The nanobody in this run covered a surface of a bacterial acetyltransferase made mostly of loops, with a few short stretches of strand. This surface was rich in glycine and proline, with small hydrophobic patches and charged residues around them. All structures and binding effects described here were predicted by computer, and none is an experimental result.

Target sequence: MNGRRVRLGKRNVVNFGTLIDGRTFPVTFGDDVSIGPEATILTLGHDPQSTSFETAGGPVVIGNRTWIGYRAIIMPGVSIGEGAVVAAGAVVTKDVDPFTIVAGVPAKPIGKRSDKLNYQLGFHPLFR

Starting nanobody: QVQLQESGGGLVQAGGSLRLSCKASGIILSRSITTWYRQAPGKERELVALITRFGEINTVDSVKGRFTISRDNVQNTVYLEMNNLKPEDTAVYYCNAFVRDTRTLYWGQGTQVTVSS

The two are predicted to dock like this:
């Protein structure tokens, strides 16, 4: 399988033992992403609701300034929004909203990242 | 019936600009990952840019600063603004949309972009 469907942004940290499967569908990362050791990002699998042998899959998109925890698993077709955190050991089966912390199997929201106020207050406002 | 219709391709001189459109019917692009790909003759199809349902964008380095993807939710259309075009940008450009809820990928028919020196 050709690995060129994996695209990294700038200043990303991908720790040892991490598997990123960009065989058929792309895996794209924004900037400043931290991926903990032994994480797994999948783009192929089978739909458990399917009665056929069909391969199911989808692209995975990981937003800027995200944190993917130790041994987390990202399932096919998931978008992880900017600033989101995937806790260690989580299995993410659905999109994660920006600045949301998810944990567990299956991953569920457990909190929000609200510590961006210092940067947002120093930035030029886009809305008036 | 789901359809993705690309338009806006054509012949343009190097340094010129084009705006591609991918208009959808039967699906809502603001609930999808919408991606532009291109395929030059004899080459594999390659990702150019994408936009998520959150409006978050990823653009490949070779076209960053020249190409801009955007979405108009009212028109249910995704655009690719291509500036400072180069002969190596010559390709058929394809739109696709991945709908997470149905786990289904839809492709458009493609639109030709030809950049002459």
């Amino acid at each position: 399988m050709n690995g060129r469907r994996v695209r990294l942004g700038k200043r990303n940290v991908v720790n040892f033992g991490t598997l990123i499967d960009g065989r058929t569908f792309p895996v794209t990362f924004g900037d400043d992403v931290s991926i903990g050791p032994e994480a797994t990002i999948l783009t192929l699998g089978h739909d458990p609701q399917s009665t056929s042998f069909e391969t199911a899959g989808g692209p995975v998109v990981i937003g800027n300034r995200t944190w993917i925890g130790y041994r987390a698993i990202i399932m096919p077709g998931v978008s992880i929004g900017e600033g989101a955190v995937v806790a260690a050991g989580a299995v993410v089966t659905k999109d994660v909203d920006p600045f949301t912390i998810v944990a567990g199997v299956p991953a569920k929201p457990i909190g929000k990242r609200s510590d961006k106020l210092n940067y947002q207050l120093g930035f030029h406002p886009l809305f008036r | 019936q789901v359809q993705l219709q690309e338009s806006g391709g054509g012949l343009v001189q190097a340094g010129g600009s084009l705006r591609l459109s991918c208009k959808a019917s039967g699906i809502i692009l603001s609930r999808s990952i919408t991606t532009w790909y291109r395929q030059a003759p004899g080459k594999e199809r390659e990702l150019v840019a994408l936009i998520t349902r959150f409006g978050e964008i990823n653009t490949v380095d070779s076209v960053k600063g020249r190409f801009t993807i955007s979405r108009d939710n009212v028109q249910n259309t995704v655009y690719l603004e291509m500036n400072n075009l180069k002969p190596e940008d010559t390709a058929v450009y394809y739109c696709n949309a991945f709908v997470r809820d149905t786990r289904t990928l839809y492709w458009g028919q493609g639109t030709q972009v030809t950049v002459s020196s």

Numbering runs sequentially along each chain, without an antibody scheme. At the start, the binder's CDR2 reached from the target's T28 and V61 across to its S79–E82 and D95–P98 loops. CDR3 lay against target G57–P59 and G77, CDR1 touched V61, and the framework met R4, R7 and P26.

## Trial 1: L50F+F54L+R100Q

L50F+F54L+R100Q was predicted to impair binding severely relative to the starting design. In the binder's CDR2, L50 had rested on target T28 and V61, and F54 on S79, G81 and V96–P98. R100, in CDR3, had hydrogen-bonded to the backbone of target T93. The variant could not be placed reliably, so no single mutation could be blamed.

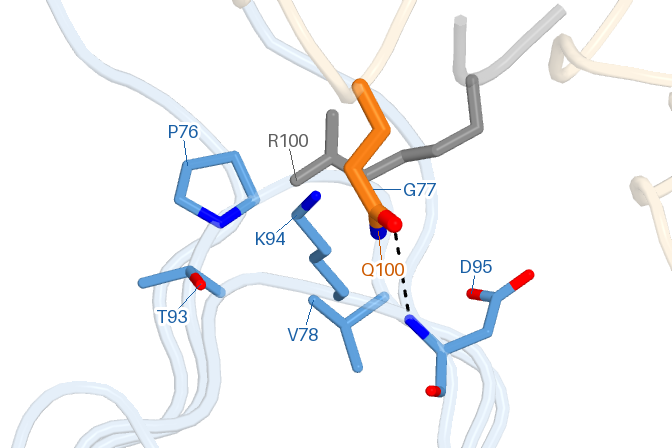
R100Q near target G77, T93 and D95, with the old side chain in gray, the new one in orange and target residues in blue. Throughout, dashed lines are the polar contacts of just the one model drawn; the text goes by what most predictions agree on, which may be fewer bonds.

## Trial 2: F54W+F98L+R100N

F54W+F98L+R100N was computed to be strongly unfavorable, again against the starting design. It enlarged the CDR2 ring, removed the CDR3 ring that covered target G57–P59 and G77, and shortened the side chain that reached target T93. With no dependable model of the complex, these effects could not be separated.

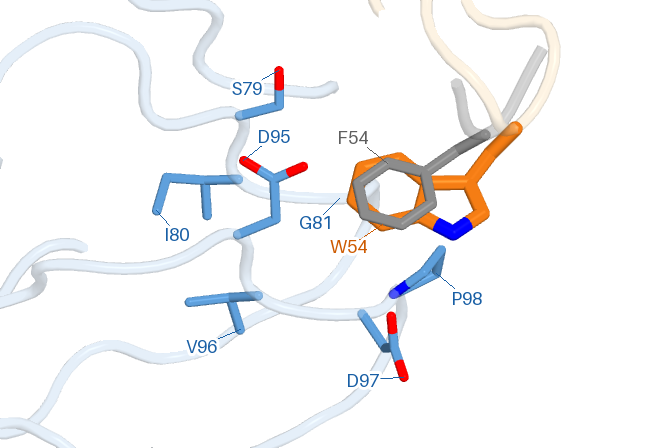
F54W beside target S79–G81 and D95–P98.

## Trial 3: I28L+R53K+F54W

I28L+R53K+F54W was predicted to improve binding, and became the best design so far. Binder position 28, in CDR1, made no consistent contact with either side chain. R53 had formed salt bridges with target D95 and D97, whereas K53 paired only with D95. W54 kept the phenylalanine's contacts, added target I80 and D95, and hydrogen-bonded to D97, as an indole NH can. Binder R100 also gained a hydrogen bond to the backbone of target G77. The credit belonged to the set as a whole.

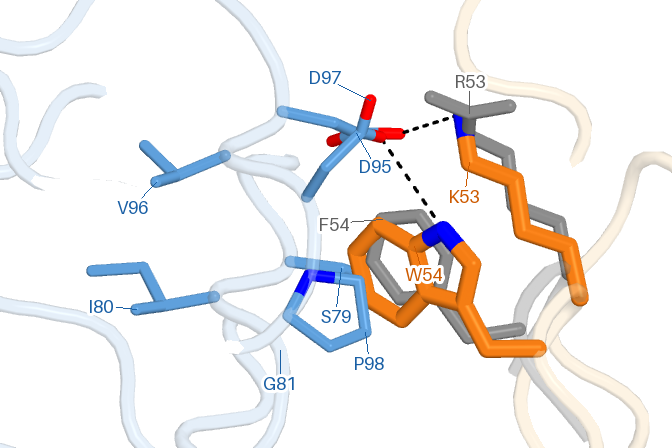
F54W+R53K with target S79–G81 and D95–P98.

## Trial 4: R103M

R103M was computed to be favorable and was carried forward. This CDR3 arginine had paired with target D47 in the starting design, but by now only grazed G57. Methionine settled against target G57 and P76, and binder R100 gained a hydrogen bond to the P76 backbone. A flexible nonpolar chain probably suited this glycine and proline surface better than an unpaired charge.

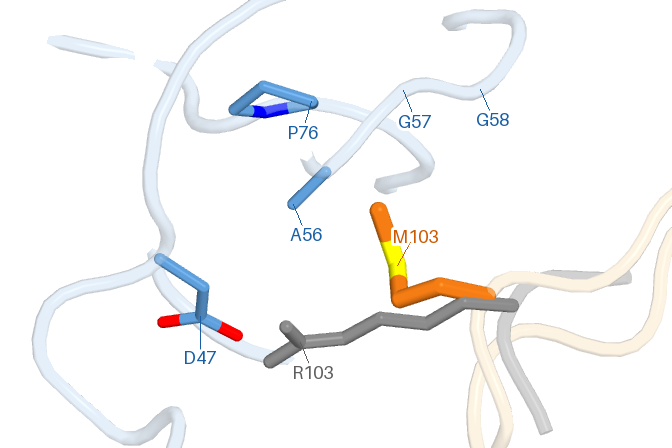
R103M near target D47, G57 and P76.

## Trial 5: F98S

F98S brought a large predicted impairment of binding. The binder's phenylalanine had covered target G58, P59 and G77, while serine reached only P59. A new contact between binder L105 and target P59 did not compensate. Glycines leave the backbone exposed for a flat ring to lie on, and serine was presumably too small and polar to fill that role.

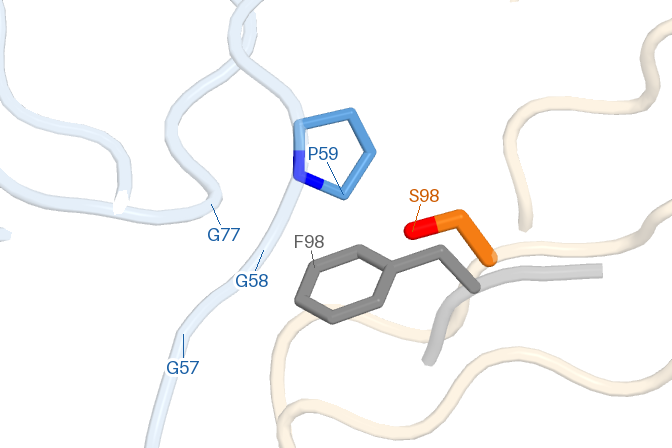
F98S over target G57–P59 and G77.

## Trial 6: W54D+N58L+L105K

W54D+N58L+L105K was computed to be highly unfavorable. The variant had no trustworthy pose, but aspartate would have replaced a broad ring with a negative charge near target D95 and D97. Leucine could not supply the side-chain hydrogen bonding of binder N58, which had bonded to the target's F29 backbone. Binder L105 had only brushed target F25.

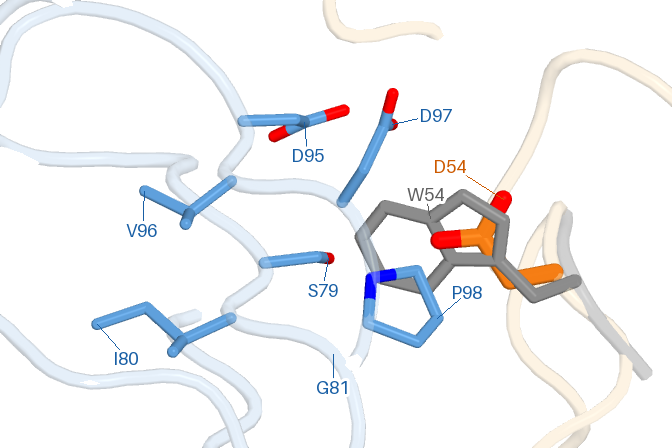
W54D, laid onto the earlier design's pose, beside target S79–G81 and D95–P98.

## Trial 7: I33S+E56K+N58L

For I33S+E56K+N58L, binding was predicted to be greatly impaired. Binder I33 had touched target V61, and E56 had hydrogen-bonded to the backbone of target E82 despite their like charges. Lysine might have relieved that repulsion, but it arrived alongside a smaller, polar residue 33 and the loss of N58. No reliable complex emerged, leaving the merit of the charge reversal unresolved.

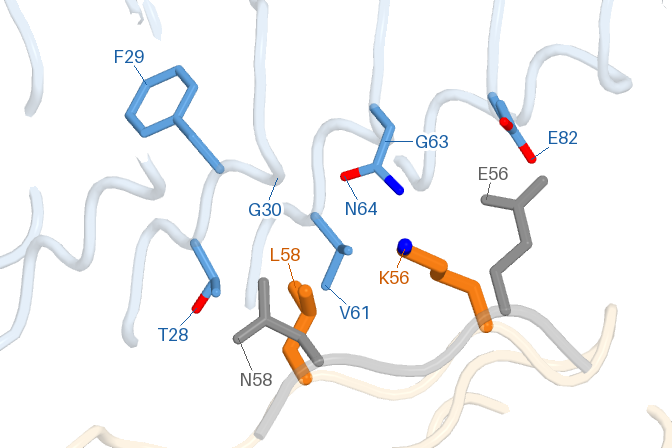
E56K+N58L near target T28, F29 and E82.

## Trial 8: L50M+T52S+R100I

L50M+T52S+R100I was also computed to be very unfavorable, and its placement was uncertain. The CDR2 mutations were fairly conservative, at positions facing target V61. R100I was more drastic, since the arginine had hydrogen-bonded to the backbone of target P76, G77 and T93, which an isoleucine side chain cannot do. That made it the likeliest cause, though it was not isolated.

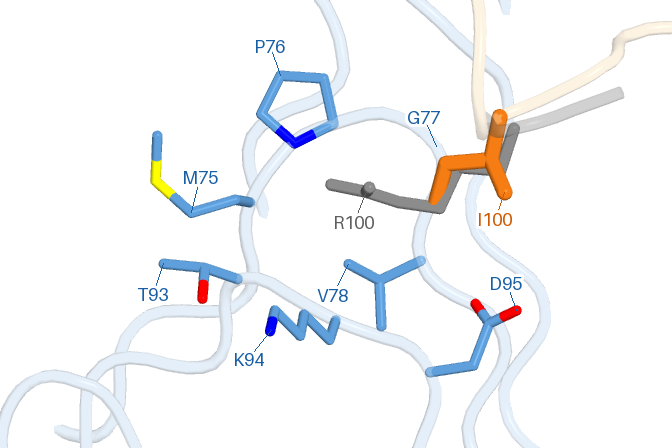
R100I near target P76–V78 and T93.

## Trial 9: I33L

I33L was predicted to improve binding and joined the best design so far. In CDR1, leucine kept the contact with target V61 and extended to P59, while binder V60 lost touch with target R7. Leucine branches farther from the backbone than isoleucine, which probably let it span this hydrophobic patch more fully.

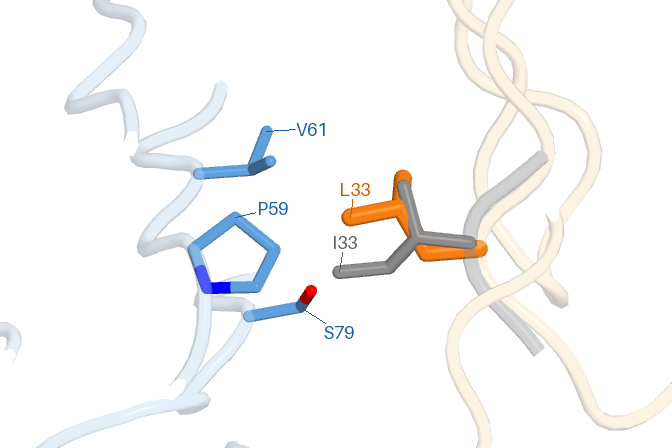
I33L beside target P59 and V61.

## Trial 10: W54I+R100Y+M103E

W54I+R100Y+M103E was predicted to impair binding heavily. It removed the binder's ring at target D95–P98, replaced its backbone-binding arginine, and put a charge where methionine had met target G57 and P76. Any of these could have mattered, and no credible pose was available to distinguish them.

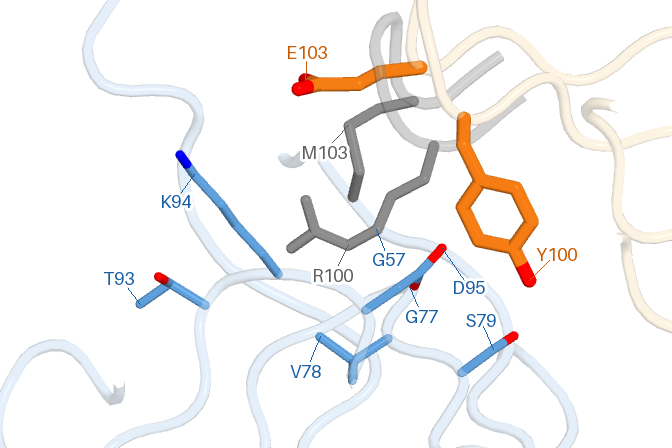
R100Y+M103E, laid onto the earlier design's pose, near target G57, G77 and T93.

## Trial 11: T52I

T52I was computed to be unfavorable. Isoleucine made firmer contact with target V61 than threonine had, but its CDR2 neighbors paid for it. Binder W54 lost target I80 and its hydrogen bond to D97, while E56 left target G81 and picked up G63 and N64. The extra bulk apparently nudged the loop out of a better fit.

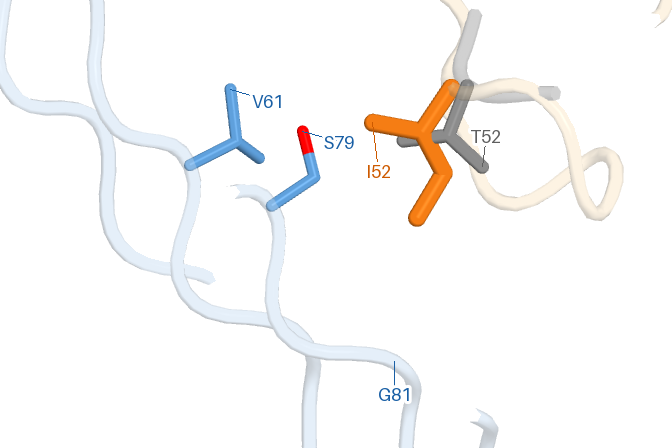
T52I among target V61, S79 and G81.

## Trial 12: R100Y

R100Y alone was predicted to impair binding severely, leaving no convincing model of the complex. Arginine had lain along target G77 and V78 and bonded to the backbone at P76, G77 and T93. Its long chain and multiple donors suit a cluster of carbonyls, which a rigid tyrosine probably could not satisfy. This loss may also have contributed to the earlier results with glutamine, asparagine and isoleucine here.

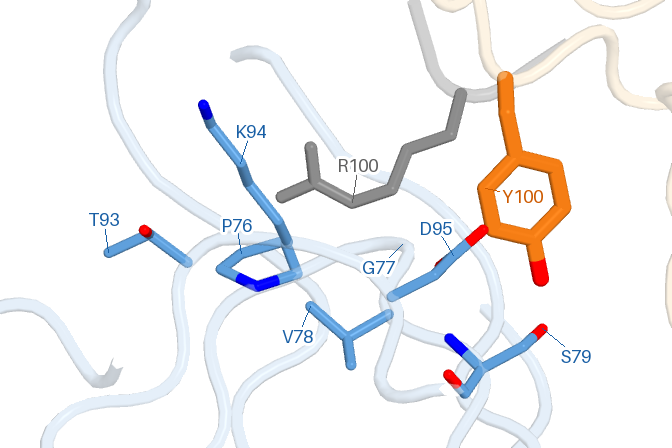
R100Y, laid onto the earlier design's pose, near target P76–V78 and T93.

## Trial 13: F98L

F98L was computed to be strongly unfavorable. Leucine held on to target P59 and G77 but lost G58. Elsewhere, binder Y37 replaced L47 against target P26, and R100 touched target D95, hinting at a shifted fit. Hydrophobicity alone seemed insufficient at position 98 without a flat face.

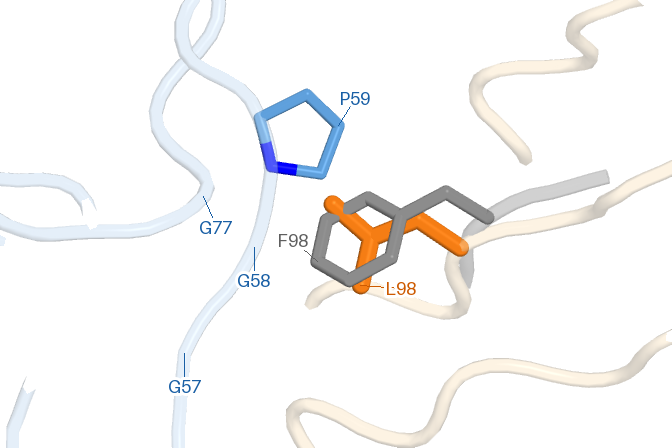
F98L over target G57–P59 and G77.

## Trial 14: W54F

W54F left predicted binding essentially unchanged, so tryptophan stayed. Phenylalanine gave up target I80, D95 and the hydrogen bond to D97, while binder T52 and V60 regained contact with target V61 and R7, respectively. Either ring evidently served, which cautioned against crediting the gain in trial 3 to tryptophan alone.

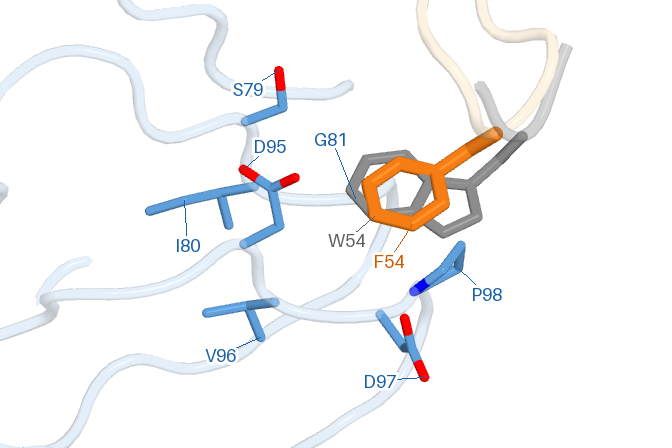
W54F beside target S79–G81 and D95–P98.

## Trial 15: K53H+F98L+R100D

K53H+F98L+R100D was predicted to impair binding greatly, and could not be positioned with any certainty. F98L had already been costly by itself. In addition, a mostly neutral histidine would likely weaken the pairing with target D95, and aspartate would face the backbone carbonyls that binder R100 had engaged.

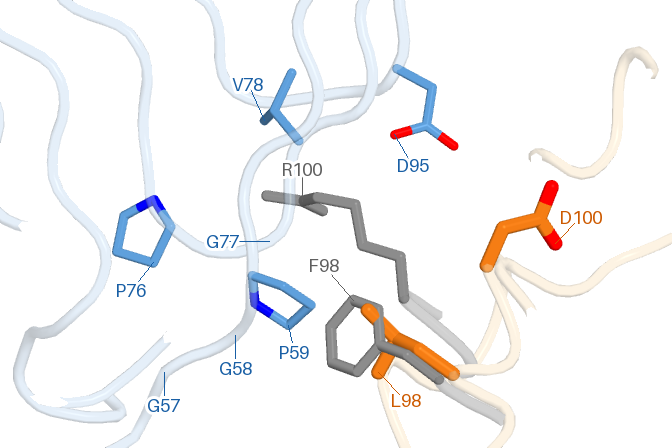
R100D+F98L, laid onto the earlier design's pose, near target G57–P59 and P76–V78.

## Trial 16: F98W

F98W was computed to be about neutral and was not kept. Tryptophan preserved the phenylalanine's contacts, added target G57 and hydrogen-bonded to the G77 backbone. Binder V60 regained target R7, but M103 lost target P76. The site seemed to accept a larger ring without rewarding it.

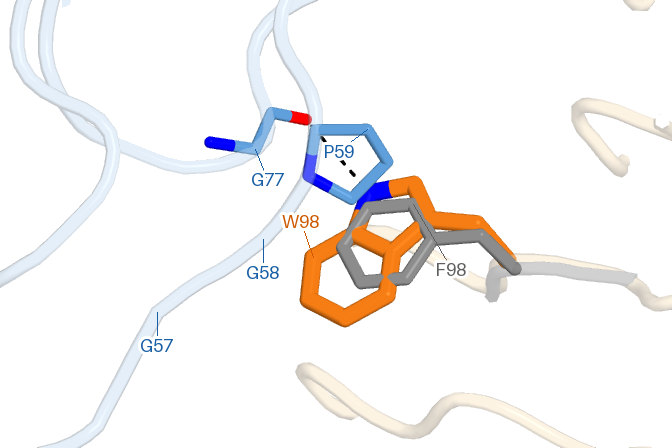
F98W over target G57–P59 and G77.

## Trial 17: F98I

F98I was computed to be highly unfavorable. Isoleucine only skimmed target G58, P59 and G77. Binder R100 lost its hydrogen bonds to target P76 and G77, and L47 lost target P26. Together with the other substitutions here, this suggested that a ring both covered the target's loop and helped hold the arginine in place.

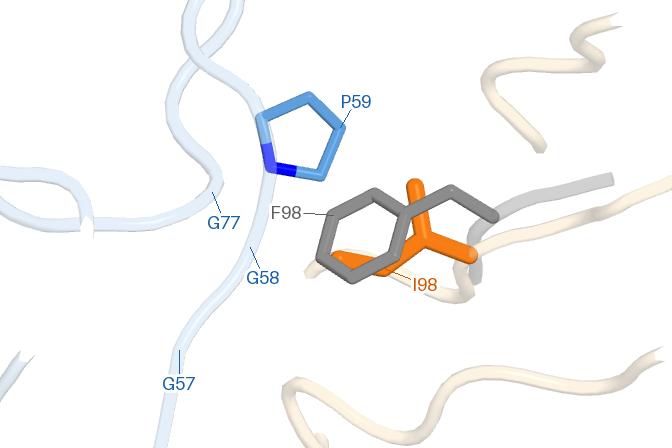
F98I over target G57–P59 and G77.

## What this target wants from a binder

The best design overall came from trial 9 and carried I28L+I33L+R53K+F54W+R103M. It was predicted to bind far better than the starting nanobody, with a confidently modelled interface.

Final nanobody: QVQLQESGGGLVQAGGSLRLSCKASGILLSRSLTTWYRQAPGKERELVALITKWGEINTVDSVKGRFTISRDNVQNTVYLEMNNLKPEDTAVYYCNAFVRDTMTLYWGQGTQVTVSS

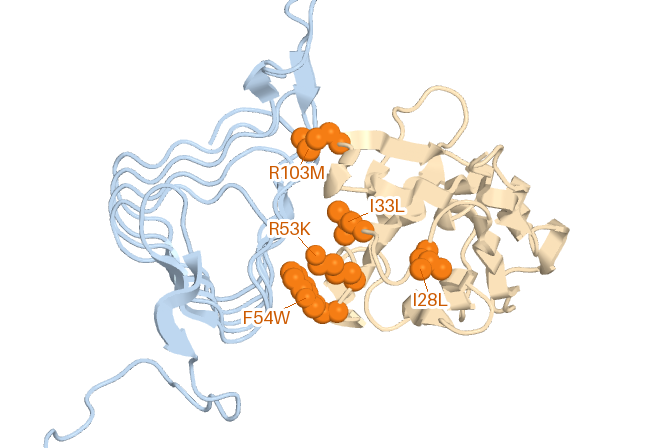
The whole final complex, with the target in pale blue, the binder in pale orange and side chains that differ from the start as orange spheres.

The predictions most clearly favored two features of the binder's CDR3: an aromatic ring at 98 over target G58, P59 and G77, and arginine at 100 against the backbone of target P76, G77 and T93. They also favored leucine at 33 across target P59 and V61, and methionine at 103 against target G57 and P76.

In CDR2, phenylalanine and tryptophan served about equally at 54, between the target's S79–G81 and D95–P98 loops. Binder K53 paired with target D95, L50 covered T28 and V61, and E56 and N58 bonded to the backbone of E82 and F29. These four positions were changed only in combinations, so their preferences were less certain. The framework contacts of binder E44 with target R4 and L47 with P26 were never tested directly.

The predictions argued against small or aliphatic residues at 98, tyrosine at 100 and the extra bulk of isoleucine at 52. More tentatively, since the evidence came from combined mutations, they disfavored other replacements for R100 and losing the ring at 54.